# Interface edits in a minibinder against an L,D-transpeptidase-like protein

The target was an L,D-transpeptidase-like protein from Pseudomonadota.

Target sequence: MAKRIVVSLKDQQLVAYEGTKKAFTFDCMTGDADHPTDKGVFYIIWKSKNHVSKAYGVKMHFALFFTTDGKAIHQYHAPGFHVTRSLKKNASDWFGSHGCVRLQEEDAKRIYKWAQVKTSVTVI

Starting binder sequence: DEEEEELEGLSEAQLVRRLRRAIIEAAKLPKKNRARLIRRIKRLIKRLPGEVISEVNNEAVKKNGVSPEDFMWIMGQALQ

Computed backbone of the complex, before any changes:
Amino acid sequence: MAKRIVVSLKDQQLVAYEGTKKAFTFDCMTGDADHPTDKGVFYIIWKSKNHVSKAYGVKMHFALFFTTDGKAIHQYHAPGFHVTRSLKKNASDWFGSHGCVRLQEEDAKRIYKWAQVKTSVTVI
Amino acid sequence: DEEEEELEGLSEAQLVRRLRRAIIEAAKLPKKNRARLIRRIKRLIKRLPGEVISEVNNEAVKKNGVSPEDFMWIMGQALQ
Repeated sequence: MAKRIVVSLKDQQLVAYEGTKKAFTFDCMTGDADHPTDKGVFYIIWKSKNHVSKAYGVKMHFALFFTTDGKAIHQYHAPGFHVTRSLKKNASDWFGSHGCVRLQEEDAKRIYKWAQVKTSVTVI
Repeated sequence: DEEEEELEGLSEAQLVRRLRRAIIEAAKLPKKNRARLIRRIKRLIKRLPGEVISEVNNEAVKKNGVSPEDFMWIMGQALQ
């Protein structure tokens, strides 16, 4: 069955499908007005359990990259005060997902295991 | 069309070798010069399962030194 991911910006939800059947429904955090998660049809390009994003200055866990500029579905992590505070120049990068789709740890692990390169990601 | 016919007779192992080579070669070129290789990559990935493509992708980045940035750009263009 074809695997598809649909991210609803309005609902802040990610739904994984196998054909027409819903496999998962997860709450997510997407980008804000300054760094939006772009609408469109994308595909999982690369999977990495542990990735250091030079562009965003953060570690990404269970990352499913779906844009050419390195936006991903990955584990949400709020590691501490200094991380969230450090972003006033880039403050929206820590409060807003910087265009990434962030999931809590358990959900990120499940979608990471389930998804493959070429799985579609539709952002609506 | 001629590239499609050339690929139809290839084994999975042959497709994998061609995909790896095409990714590595595309990464050596400026973005403006990658179009032919991206078309070839697109055709190759259509014939391969996602888990096989993931193995080639990891080898290109880990073993062959393709930067993650170049890799994501190349594969992202090929998947469109």

All structures and binding outcomes described here were computed predictions, not measurements.

## 1. S54D/M75V

The first round edited binder Ser54 in helix 4, which grazed target Val117, and binder Met75 in helix 5, which rested on target Ile45. The pair gave a predicted gain over the starting design and became the reference, the best design so far.

Asp54 lay against target Lys47 and Val117, while Val75 still met target Ile45. A carboxylate near lysine may have helped, as may the less flexible valine, but their effects were not separated.

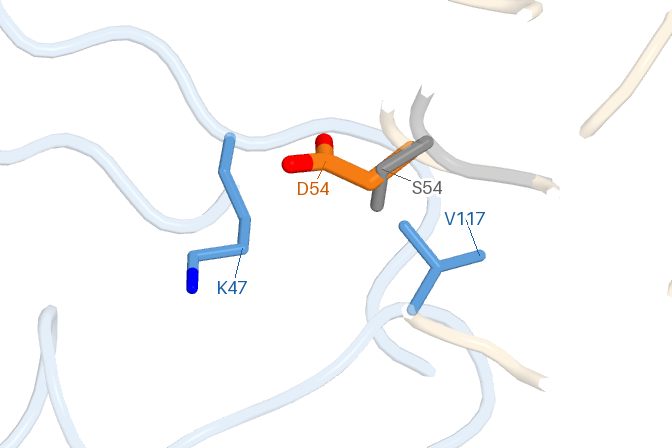
S54D beside target Lys47 and Val117, with the old side chain gray, the new one orange and target residues blue. Here and below, any dashes link polar atoms that lie close in one sampled model; the text counts only contacts that most of the models share.

## 2. K31R/M72I

Binder Lys31, in a loop, had no lasting target contact, whereas Met72 in helix 5 touched target Trp46, Phe65 and Gly70. The edits were predicted to be helpful and were kept.

Arg31 remained unengaged, and Ile72 met target Trp46, Phe65 and Thr68. A branched side chain may suit this aromatic patch, although neither edit was tested alone.

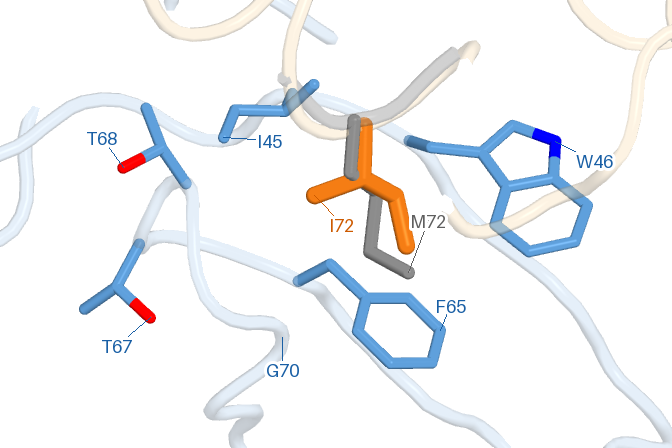
M72I among target Trp46, Phe65, Thr68 and Gly70.

## 3. I45Y/F71W/L79M

Binder Ile45 in helix 3 touched target Lys118 and hydrogen-bonded to it through the backbone. In helix 5, Phe71 contacted target Trp46, and Leu79 contacted target Tyr43 and Ile45. A large predicted loss left the reference unchanged.

The variant could not be placed reliably on the target. The bulkier aromatics may have crowded the interface.

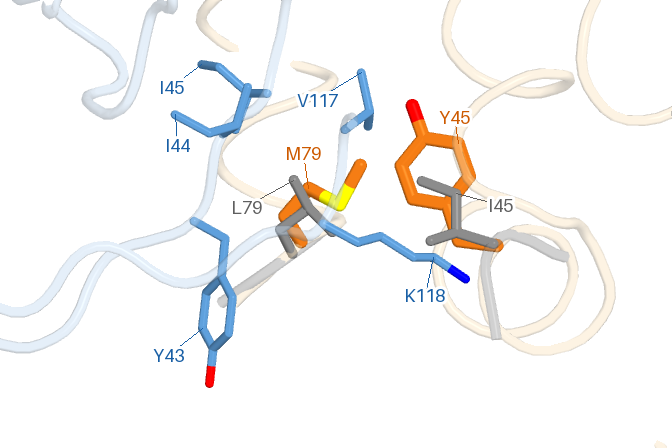
L79M and I45Y with target Tyr43, Ile45 and Lys118.

## 4. Q77L/L79A/Q80T

In binder helix 5, Gln77 leaned on target Thr68, and Leu79 on target Tyr43 and Ile45. The binder's terminal Gln80 made no consistent contact. The combination was predicted to be very harmful and was dropped.

No dependable binding arrangement emerged. Shortening Leu79 plausibly removed useful hydrophobic surface, though the other edits may have contributed.

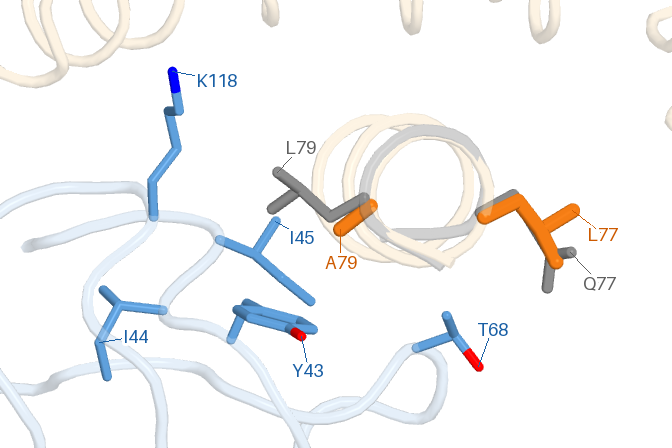
L79A and Q77L, laid onto the earlier design's pose, near target Tyr43, Ile45 and Thr68.

## 5. I53F/N58S/I72F

In binder helix 4, Ile53 touched target Val117 and Lys118, and Asn58 hydrogen-bonded to target Trp46. Binder Ile72 met target Trp46, Phe65 and Thr68. The round ended in a large predicted loss, and nothing was kept.

The modelled complex was uncertain. Serine may have been too short for the hydrogen bond, or the phenylalanines too large for their sites.

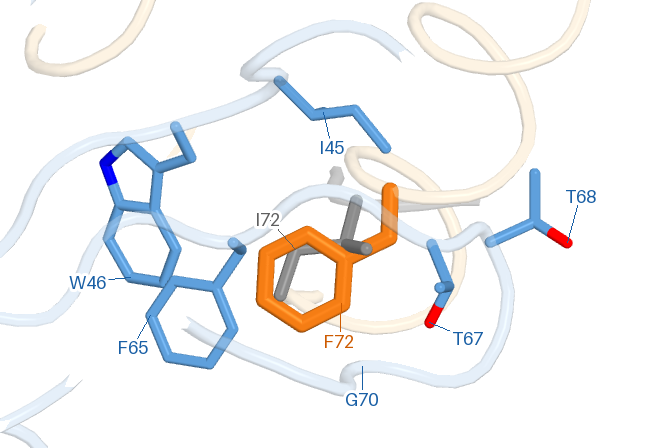
I72F near target Trp46, Phe65 and Thr68.

## 6. G50T/I72V/V75M

Binder Gly50 in helix 4 brushed target Val117 and Lys118, Ile72 sat against target Trp46, Phe65 and Thr68, and Val75 touched target Ile45. These edits were predicted to be strongly harmful and were discarded.

The new contacts could not be established. Met75 had been accommodated in the starting design, so its return alone seems an incomplete explanation.

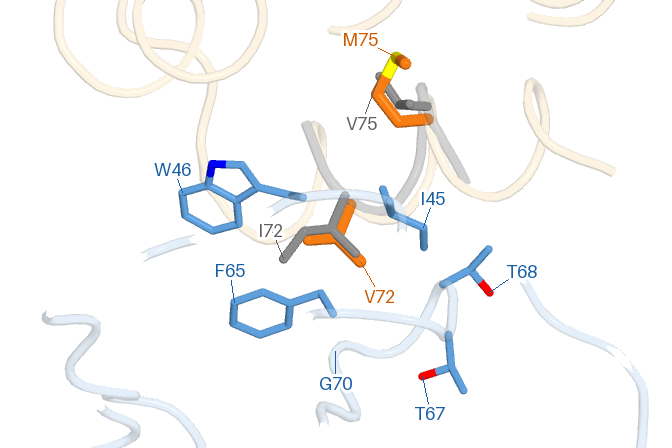
I72V and V75M with target Ile45, Trp46, Phe65 and Thr68.

## 7. L48Y

Binder Leu48, in the loop between helices 3 and 4, made a backbone hydrogen bond to target Lys118. This single edit caused a large predicted loss and was not retained.

Tyr48 preserved the bond, so the contacts did not explain the result. The ring may have fitted poorly within the binder itself.

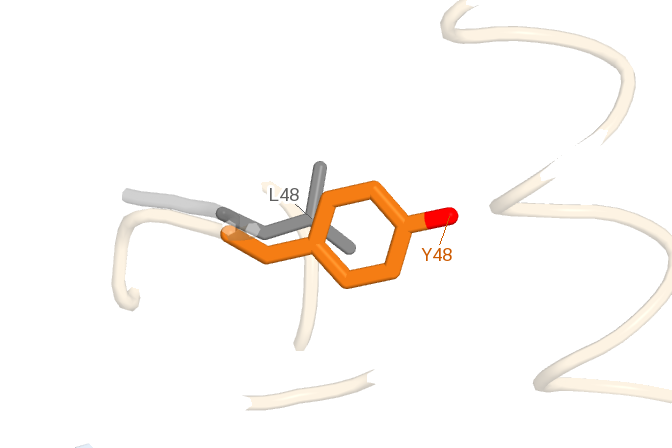
L48Y, with no target residue close enough to be drawn.

## 8. F71I

Binder Phe71 lay against target Trp46. Its replacement by isoleucine yielded a predicted gain and a new reference.

Ile71 touched the same tryptophan. With the edit isolated, an aromatic partner appeared unnecessary here, and a smaller aliphatic group probably fitted the indole more comfortably.

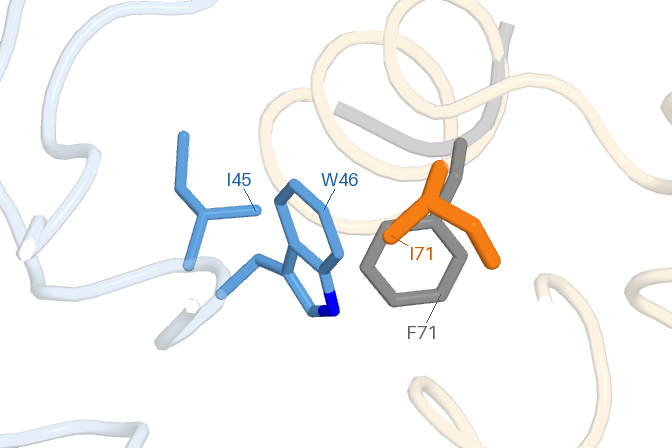
F71I beside target Ile45 and Trp46.

## 9. N57Y/V61D

Binder Asn57 and Val61, in helix 4, both touched target Trp46, and Asn57 also hydrogen-bonded to the backbone of target Ile45. The predicted loss was large, and the reference stood.

The binder's position became uncertain. Tyrosine probably could not reproduce the short amide's bond, and aspartate may have brought charge against a nonpolar surface.

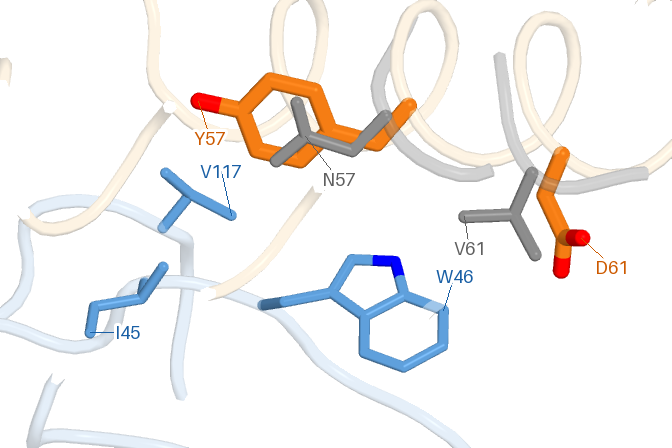
N57Y and V61D with target Ile45, Trp46 and Val117.

## 10. I53N/N57Q/V75A

Binder Ile53 contacted target Val117 and Lys118, Asn57 engaged target Trp46 and the backbone of target Ile45, and Val75 rested on that same isoleucine. Together the edits were predicted to be very harmful and were set aside.

No reliable complex was obtained. Reduced hydrophobic surface at binder positions 53 and 75, or an overlong amide at 57, could account for this.

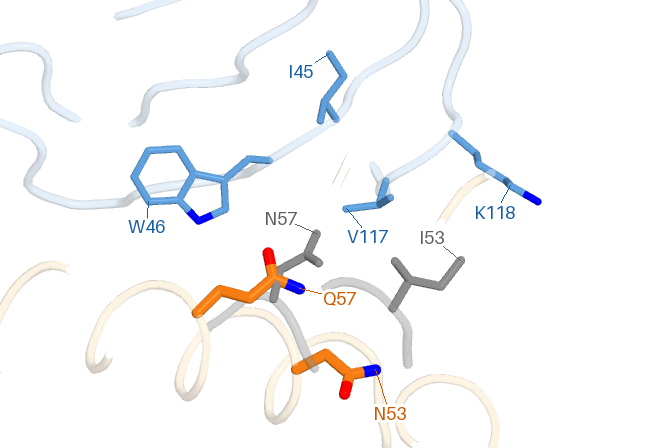
N57Q and I53N near target Ile45, Trp46, Val117 and Lys118.

## 11. G76I

Binder Gly76 in helix 5 made only marginal contact with target Ile45 and Thr68. Isoleucine brought a large predicted loss, so glycine stayed.

The variant had no well-defined placement. The helix probably passed too close to the target here to admit a bulky side chain.

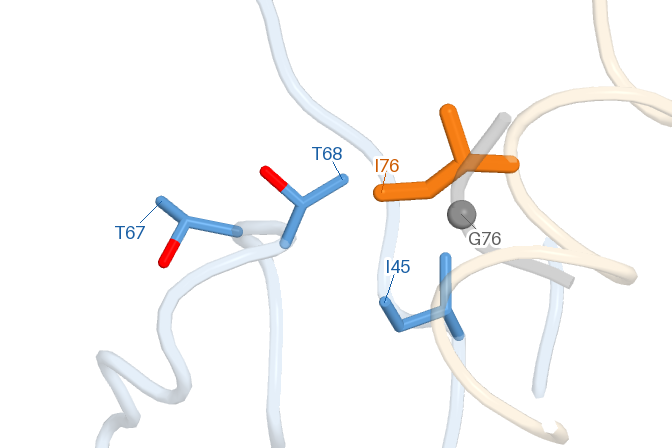
G76I beside target Ile45, Thr67 and Thr68.

## 12. I45E/L48W/W73Y

Binder Ile45 and Leu48 made backbone hydrogen bonds to target Lys118, against which the isoleucine also rested. Binder Trp73 in helix 5 grazed target Thr68. The set was predicted to be harmful and was not adopted.

Both bonds survived and Tyr73 still grazed the threonine, but Glu45 lacked the additional packing. Binder Leu79 gained target Lys118 and lost target Tyr43. These shifts may have mattered, but implicated no single edit.

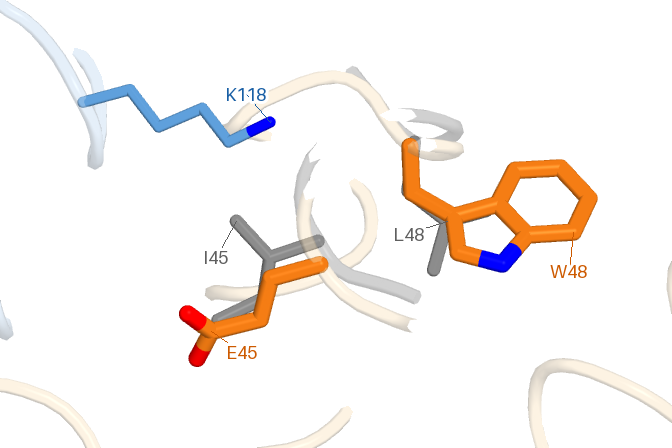
I45E and L48W with target Lys118.

## 13. I45L/D54N/I71L

Binder Ile45 touched and hydrogen-bonded to target Lys118, Asp54 by now contacted only target Val117, and Ile71 met target Trp46. A predicted gain carried all three edits into the reference.

Asn54 lay against target Lys47 and Val117 and hydrogen-bonded to the lysine's backbone. Leu45 retained just its backbone bond, and Leu71 stayed on target Trp46. Binder Ile72 also reached target Gly70, and Leu79 reached target Lys118. Unlike aspartate, asparagine can donate a side-chain hydrogen bond, a plausible contribution that was not isolated.

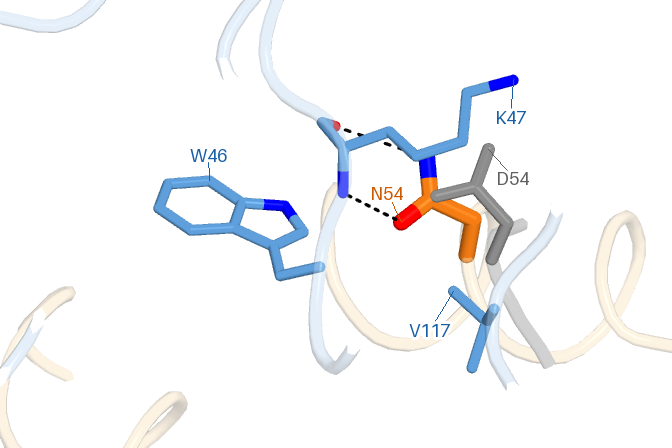
D54N beside target Trp46, Lys47 and Val117.

## 14. L48M/V61A

Binder Leu48 bonded through its backbone to target Lys118, and Val61 touched target Trp46. The pair was predicted to be harmless but offered no advantage, so the reference remained.

Met48 and Ala61 maintained those contacts, suggesting some tolerance for other nonpolar, nonaromatic residues.

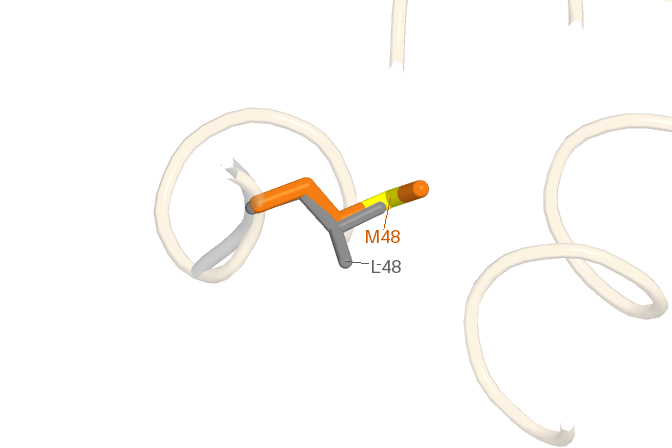
L48M, with no target residue near enough to appear.

## 15. G50N/L71R

Binder Gly50 skimmed target Gln116, Val117 and Lys118, while Leu71 rested on target Trp46. The edits produced a large predicted loss and were dropped.

Asn50 pressed against that target stretch and hydrogen-bonded to the Val117 backbone, and Arg71 still touched the tryptophan. However, binder Leu48 lost its bond to target Lys118, Ile53 lost contact with that lysine, and Asn57 lost its bond to target Ile45. Added bulk or charge may have displaced the binder.

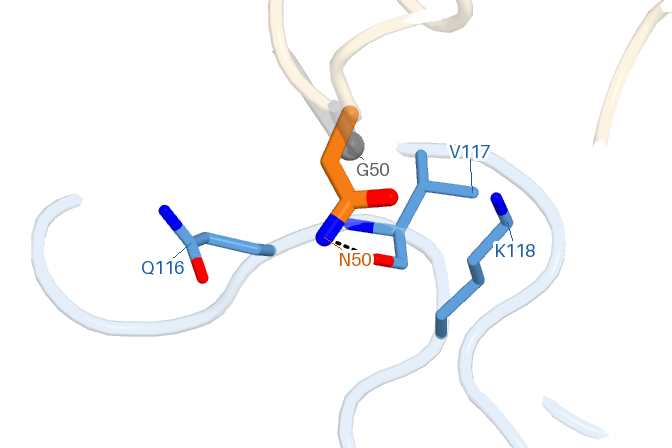
G50N with target Gln116, Val117 and Lys118.

## 16. G50Y/P68M

Binder Gly50 lightly contacted target Gln116, Val117 and Lys118, and Pro68 in helix 5 met target Trp46 and His51. This pair was predicted to be strongly harmful and was not kept.

Tyr50 engaged target Gln116 and Val117, and Met68 added target Phe65. Yet binder Leu48 lost its bond to target Lys118, and Ile53 parted from target Val117 and Lys118. As in round 15, a side chain at binder position 50 may have wedged this edge open.

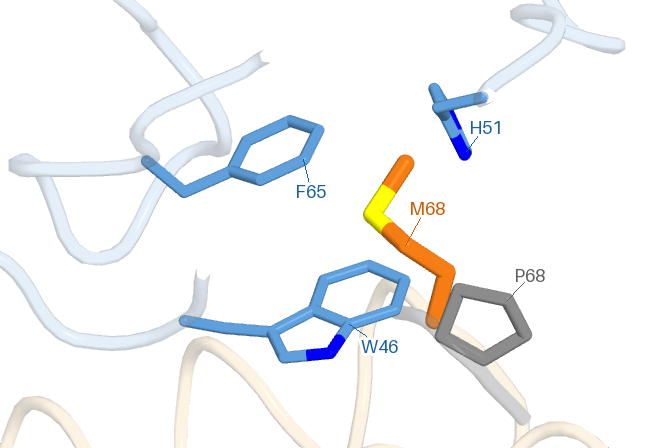
P68M near target Trp46, His51 and Phe65.

## 17. K46R/I72L

Binder Lys46 in helix 3 scarcely reached target Lys118, while Ile72 contacted target Trp46, Phe65, Thr68 and Gly70. The predicted effect was neutral, and the reference was retained.

Arg46 remained peripheral. Leu72 exchanged target Gly70 for target Ile45, and binder Gln77 lost target Thr68, changes that may have roughly cancelled.

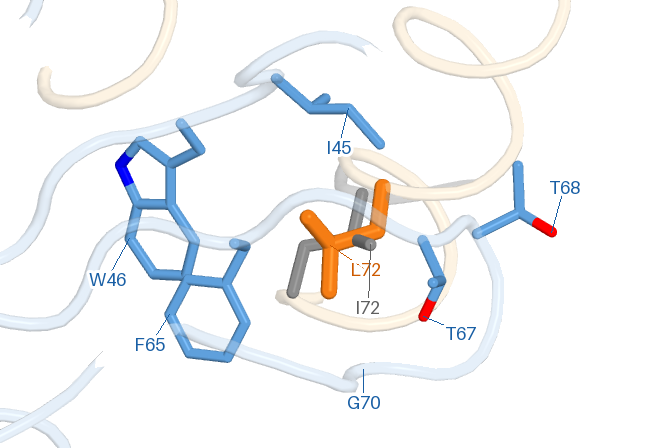
I72L among target Ile45, Trp46, Phe65 and Thr68.

## The final design and what the predictions favored

The best design came from round 13 and represented a large predicted gain over the start, with a confidently modelled interface. Its net edits were K31R/I45L/S54N/F71L/M72I/M75V.

Final binder sequence: DEEEEELEGLSEAQLVRRLRRAIIEAAKLPRKNRARLIRRIKRLLKRLPGEVINEVNNEAVKKNGVSPEDLIWIVGQALQ

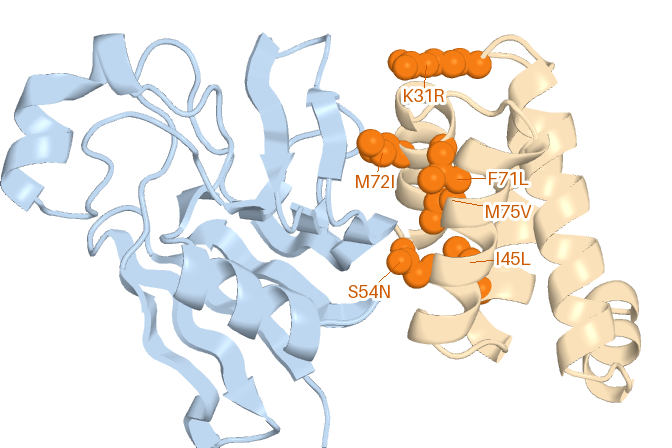
The final complex, with the target pale blue, the binder pale orange and side chains that differ from the start as orange spheres.

The predictions favored a nonpolar surround for target Trp46, supplied by binder Val61, Pro68 and leucine or isoleucine at 71 and 72. Binder Val75 and Leu79 extended this aliphatic surface over target Ile45, and Ile53 covered target Val117 and Lys118. Short amides suited the polar sites: binder Asn54 and Asn57 bonded to the target backbone, and Asn58 to target Trp46. Binder positions 45 and 48 held target Lys118 through backbone bonds.

The clearest things to avoid in the binder were tyrosine at 48 and isoleucine in place of Gly76, each predicted to be very harmful alone. Combined edits also argued, less directly, against replacing Gly50 or Asn57, shortening Leu79, or bringing charge or large rings against target Trp46. Overall, the predictions favored modest side chains that preserved the existing hydrogen bonds over larger ones that added contacts at their expense.